Interviewer: What is the target?

Designer: A bacterial protein with a YchJ-like middle NTF2-like domain. Its site combines helices, strands and loops, with many aromatic and charged side chains.

Interviewer: Here is the target sequence: MIPCHCGSNRPFEDCCQPIIKGTRPAPTAEALMRARYSAYVVGDIDFLNESLAPDERHDFDPEQAKAWSENSKWLGLTVNSVKDGGENDQTGLVDFTASYEYQGARQDHHELASFKRLDGVWRYTDGRMRSHDPIVRGPKPGRNDPCPCGSGKKYKKCCGK

And the starting minibinder, 70 residues long: GLLEEAKRALKGFSERQQKKYEKYVRAYEEKGDLEAARKLLDAALILMWNPNKGDVDAIFEFIEELRRAQ

The two are predicted to dock like this:
Amino acid sequence: MIPCHCGSNRPFEDCCQPIIKGTRPAPTAEALMRARYSAYVVGDIDFLNESLAPDERHDFDPEQAKAWSENSKWLGLTVNSVKDGGENDQTGLVDFTASYEYQGARQDHHELASFKRLDGVWRYTDGRMRSHDPIVRGPKPGRNDPCPCGSGKKYKKCCGK
Amino acid sequence: GLLEEAKRALKGFSERQQKKYEKYVRAYEEKGDLEAARKLLDAALILMWNPNKGDVDAIFEFIEELRRAQ
């Protein structure tokens, strides 16, 4: 038994796994978003495609998505807020931040994701990035400051070269 | 430099999508408009995360170049 990757503090087998495997439908937009994040962690790219609204499934590239999923260190999911998307709703919004490290660089993906219940099933329909920060995702270190990656090197000689 | 990374990050998009973002490429290319570069990156990230076709390595090189250009 392992804790669910989505950060719900429930076992994976009782949280996202049944949704990813298709033995239980996601009951809410939030549950679907948590399952989509967990699917990236475990590399179930087919679920990610299937959980899209049908009109959003074109241009799917499973080999690149799987490689990215497998080569990332997944650092966690925060569901920042939810608007609608309950068990009796037809639409919902989930504002989330998914954090991961790829090729030694930390990424914080902050998205407002839109969902619709289509034929009784929640699907991801659209999203937009919710960054209001500068392009750099945090205070830019001074050239001689310790590198934020934790290497112990000066920034200019590590991540800032 | 940064312009070359932006163009590579978008090369995996469809021709229609590339035309949609052409004005941001021109604004970035001609004026160094970092807000236009951000809009390009946002579009690339949404498409990549919704397992669409894209050049993942080019997108991450673009992210790193924007971090350095801050």

How do they meet?

Designer: The binder's third helix lies against target Tyr40, Trp68 and Met129. The following loop passes target Asp59 to Gln64, and helix 4 meets target Tyr102 and Gln107. Every structure and outcome here reflects a prediction, not a laboratory measurement.

Interviewer: The first candidate swaps binder Ile46 to Arg and Val56 to Ile. What happens?

Designer: Computed binding goes down. Ile46, in helix 3, rests against target Glu111 and Gly127 to Met129, and Val56 against target Tyr102. The candidate has no reliable placement, so its new contacts are unknown.

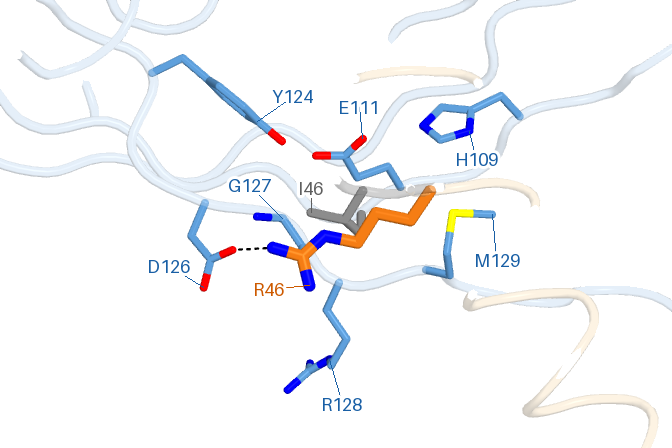
Ile46 to Arg near target Glu111 and Arg128, with the old side chain gray, the new orange and target residues blue. The close-ups each come from a single predicted structure, whose polar contacts are dashed; the text follows the consensus of the predictions, so the two can differ.

Interviewer: What about Arg38 to Glu with Ile46 to His?

Designer: A predicted loss, with an uncertain pose. Arg38 has no lasting target contact, so I suspect the more polar histidine replaces isoleucine poorly.

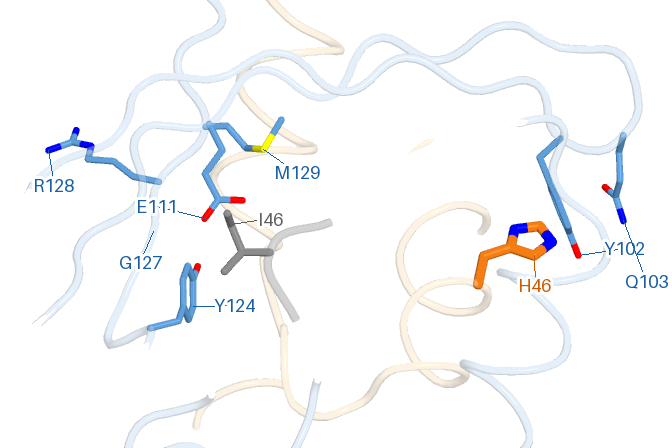
Ile46 to His, overlaid on the earlier pose, near target Glu111 and Met129.

Interviewer: Gly54 to Asn and Asp57 to Phe?

Designer: They are predicted to destabilize the complex. Gly54's backbone hydrogen-bonds to target Gln64, and Asp57 to target Tyr102 and Gln103. The new arrangement is unclear, but phenylalanine cannot reproduce aspartate's bonds.

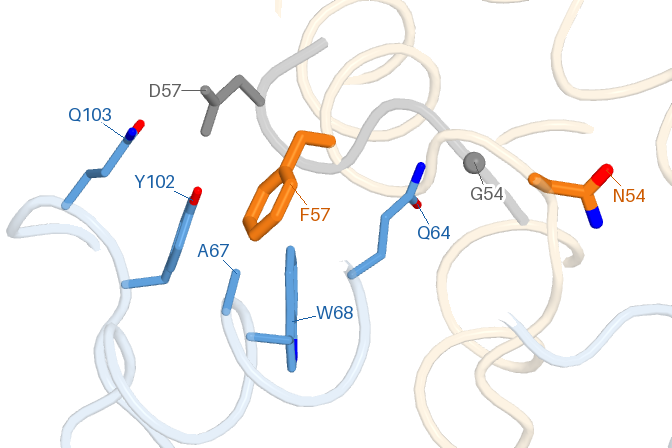
Asp57 to Phe and Gly54 to Asn, with target Gln64, Tyr102 and Gln103.

Interviewer: Ile46 to Leu, plus Asp55 to Glu?

Designer: Computed binding drops. Both swaps preserve chemistry, and the loop's Asp55 only grazes target Gln64. Without a dependable pose, the contacts offer no explanation.

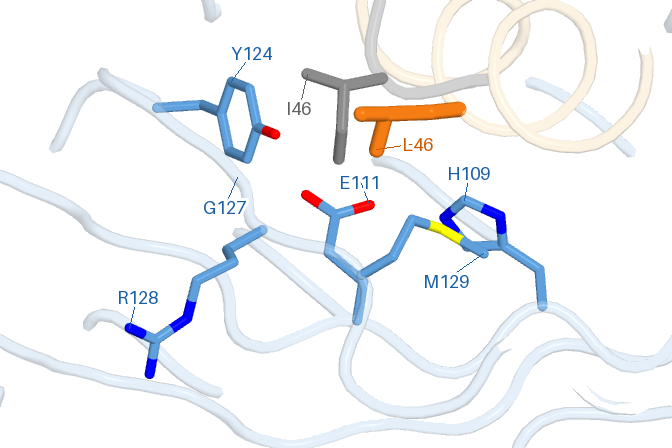
Ile46 to Leu beside target Glu111, Arg128 and Met129.

Interviewer: How do Gln17 to Arg and Asn52 to Gln fare?

Designer: They bring a predicted loss. Gln17 has no steady partner, and Asn52 just brushes target Asp59 to Asp61. The new pose and the cause both remain unclear.

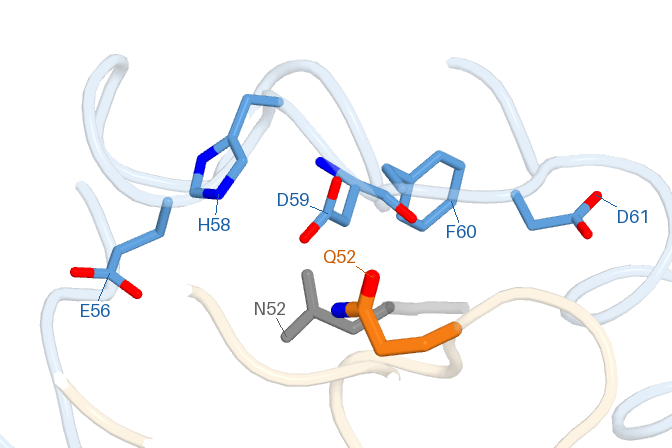
Asn52 to Gln near target Asp59, Phe60 and Asp61.

Interviewer: Trp49 to Ser with Arg67 to Glu?

Designer: Computed binding goes down. Trp49 nestles among target Tyr40, Trp68, Trp74 and His109, while Arg67 hydrogen-bonds to target Arg106's backbone. Serine probably leaves that aromatic pocket unfilled, though the pose is unresolved and either swap could matter.

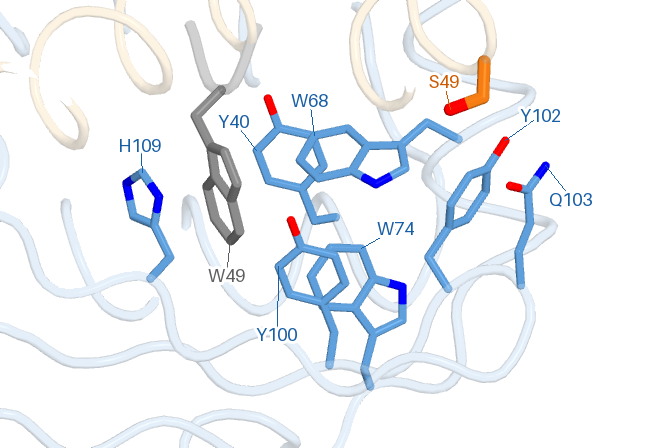
Trp49 to Ser, overlaid on the earlier pose, among target Tyr40, Trp68 and Trp74.

Interviewer: Asn50 to Lys and Asn52 to Leu?

Designer: A large predicted gain, making this the running best. Asn50, ending helix 3, hydrogen-bonds to target Arg36 and Tyr124. Lysine reaches target Leu52 and forms salt bridges with target Glu56 and Asp126, while the binder's new Leu52 makes only glancing contact. Charge pairing plausibly helps, but neither swap is tested alone.

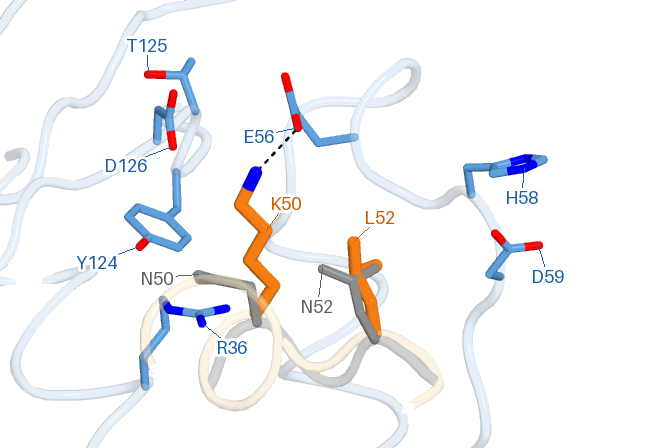
Asn50 to Lys and Asn52 to Leu, with target Arg36, Glu56 and Asp126.

Interviewer: From there, Pro51 to Gly and Gln70 to Tyr?

Designer: Computed binding goes up sharply, and both carry forward. Pro51 leans on target Phe60 and Ala65, whereas glycine's backbone hydrogen-bonds to target Tyr40 and Asp61. Its flexibility and free backbone NH may let the loop settle. Binder Trp49 also exchanges some pocket contacts, while position 70 stays unengaged.

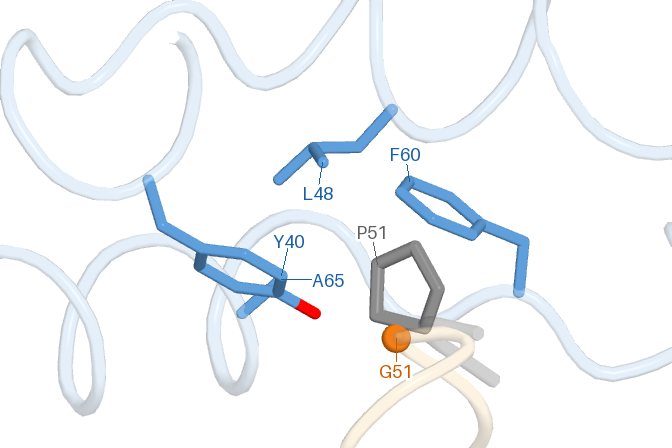
Pro51 to Gly beside target Tyr40, Phe60 and Ala65.

Interviewer: Leu41 to Ile with Met48 to Trp?

Designer: That pair is predicted to destabilize the complex greatly. Position 41 has no steady contact either way. Trp48 touches target Trp68 as methionine does, but the binder shifts and Gly51 loses its bond to target Tyr40. The ring may be too bulky.

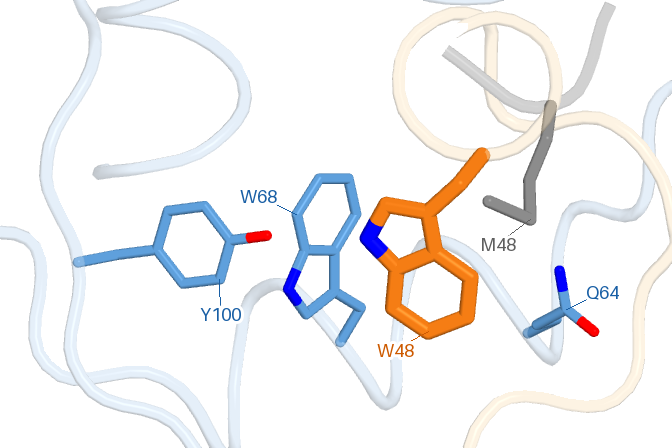
Met48 to Trp near target Gln64, Trp68 and Tyr100.

Interviewer: Asp55 to Gln and Glu64 to Asp?

Designer: A large predicted loss. Position 55 gives up a faint contact with target Gln64, and Asp64 picks up one with target Ile135. Such small differences don't explain it.

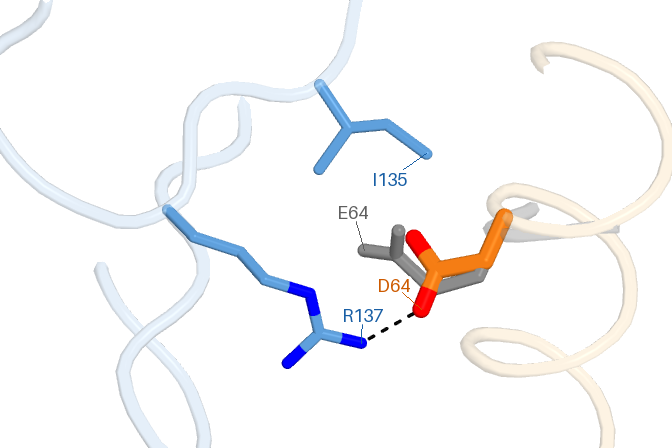
Glu64 to Asp near target Ile135 and Arg137.

Interviewer: What about Asp42 to Glu and Glu64 to Arg?

Designer: Computed binding holds about level, so neither is kept. Either acid at 42 lies against target Met129, and Arg64 merely skims the target around Gln103.

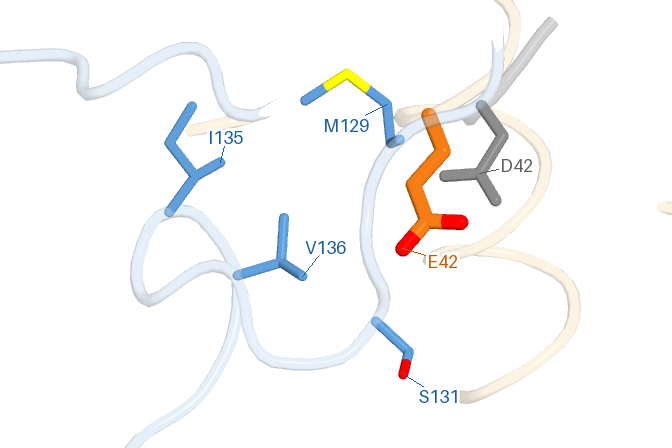
Asp42 to Glu beside target Met129.

Interviewer: Gln17 to Asn, with Met48 to Leu?

Designer: Essentially no predicted change, and the running best stands. Asn17 adds a hydrogen bond to target Asp59. Leucine preserves methionine's contact with target Trp68 and backbone bond to target Tyr40, suggesting either medium hydrophobic residue fits.

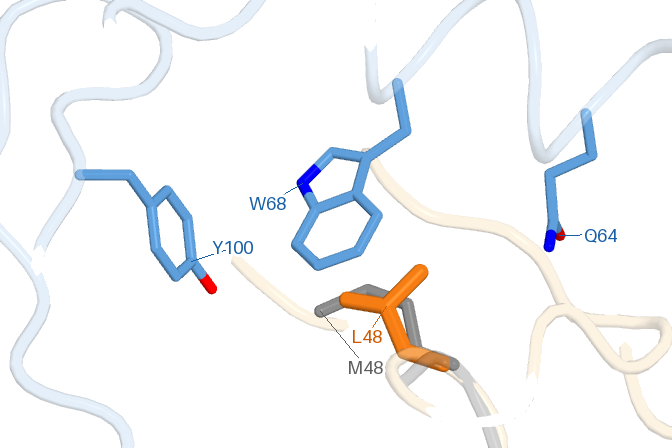
Met48 to Leu near target Gln64, Trp68 and Tyr100.

Interviewer: Met48 to Pro and Asp57 to Lys?

Designer: Computed binding falls steeply. Lys57 loses aspartate's bonds to target Tyr102 and Gln103, the binder moves, and Trp49 stops packing against target Tyr40 and Trp68. Proline still touches that tryptophan but may distort helix 3.

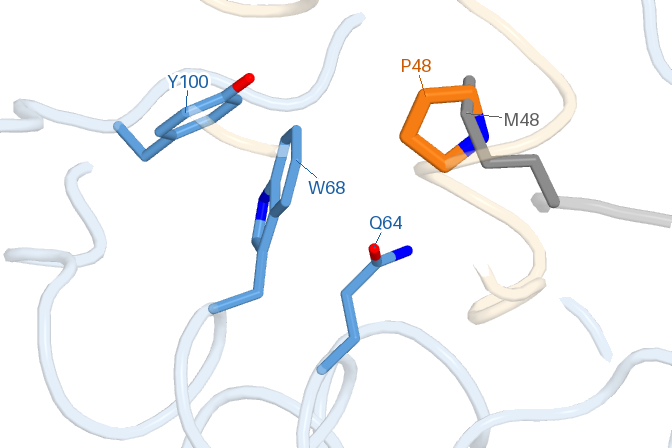
Met48 to Pro near target Gln64, Trp68 and Tyr100.

Interviewer: Lys50 to Asn and Phe60 to Ala?

Designer: They are predicted to destabilize the complex severely, leaving no trustworthy pose. Asparagine cannot form lysine's salt bridges, and alanine lacks the ring that meets target Tyr100, Tyr102 and Gln107. Either could be responsible.

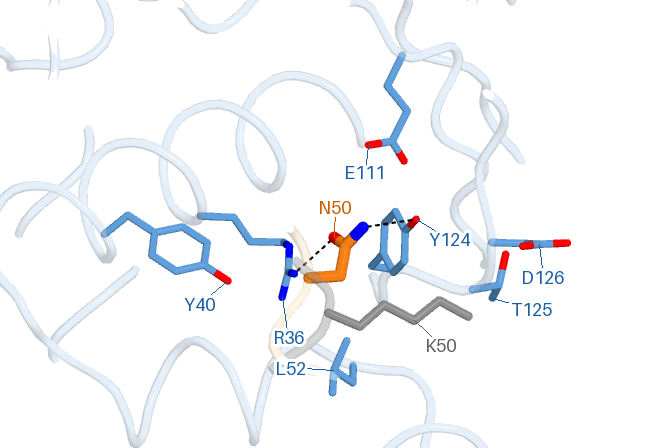
Lys50 to Asn near target Leu52, Tyr124 and Asp126.

Interviewer: Gly54 to Val with Ile63 to Lys?

Designer: These are predicted to stabilize the complex, and both join the running best. Valine trades glycine's backbone bond to target Gln64 for packing against it. Lys63 hydrogen-bonds to target Gln107, which isoleucine hardly reaches, so a longer, polar side chain may suit that spot.

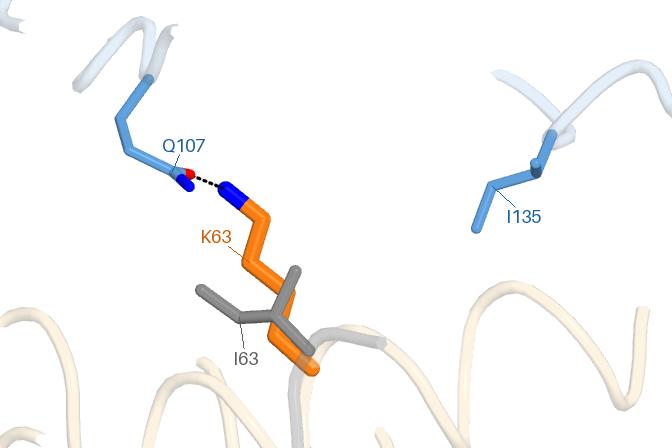
Ile63 to Lys with target Gln107 and Ile135.

Interviewer: Ile46 to Leu and Leu66 to Ile?

Designer: Computed binding is about the same, and neither is kept. Leu46 retains contact with target Glu111, Gly127 and Met129, though not Arg128, and position 66 has no steady partner. Leucine therefore seems tolerable here, and its earlier loss may reflect the accompanying swap or the different background.

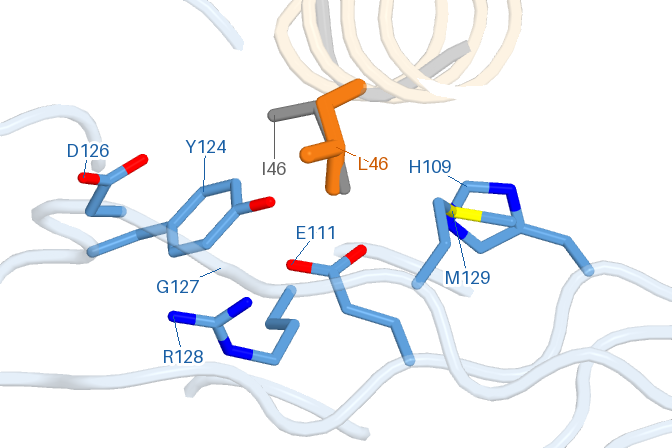
Ile46 to Leu beside target Glu111, Gly127 and Met129.

Interviewer: Trp49 to Met and Lys50 to Met?

Designer: The prediction is roughly neutral, so the running best stays. Met49 keeps the backbone bonds to target Arg36 and Tyr40 and touches target Trp68 and His109, but fills less of the pocket. Met50 loses the salt bridges yet lies against target Leu52, Glu56 and Tyr124. Hydrophobic packing may compensate.

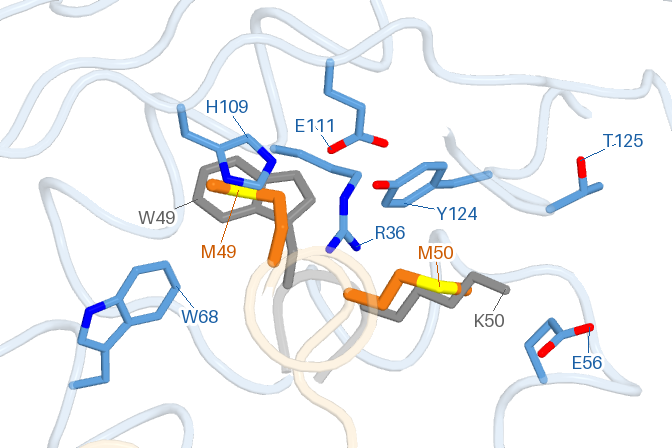
Trp49 to Met and Lys50 to Met, with target Glu56, Trp68, His109 and Tyr124.

Interviewer: Which candidate is best overall?

Designer: The one carrying Lys50, Gly51, Leu52, Val54, Lys63 and Tyr70, a large predicted gain over the start: GLLEEAKRALKGFSERQQKKYEKYVRAYEEKGDLEAARKLLDAALILMWKGLKVDVDAIFEFKEELRRAY

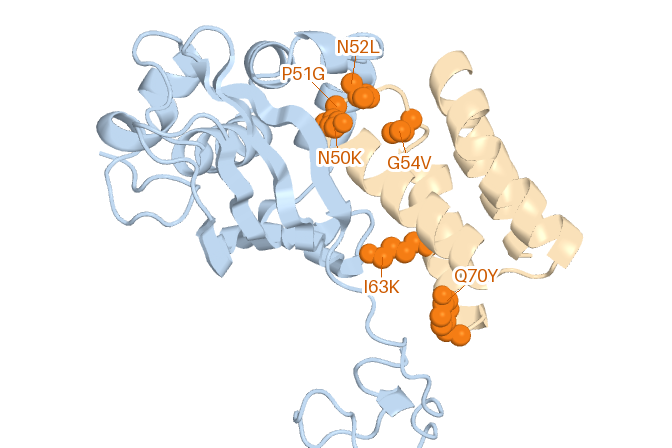
The final complex, target pale blue and binder pale orange, with side chains differing from the start as orange spheres.

Interviewer: What does this target want from a binder?

Designer: The predictions favor a hydrophobic face on helix 3: isoleucine or leucine at 46, methionine or leucine at 48, and a sizeable nonpolar residue at 49 for the aromatic pocket. Position 50 seems to suit a long side chain. Lysine pairs with the target's acids, but methionines at both 49 and 50 do about as well.

In the loop, they favor Gly51 for backbone bonding, alongside Leu52 and Val54. On helix 4, they favor Asp57 and Lys63 for hydrogen bonds, with the binder's Phe60 against the target's tyrosines.

Since swaps come in pairs, individual warnings are tentative. Still, the predictions argue against arginine or histidine at 46, tryptophan or proline at 48, small residues at 49 or 60, and phenylalanine or lysine at 57.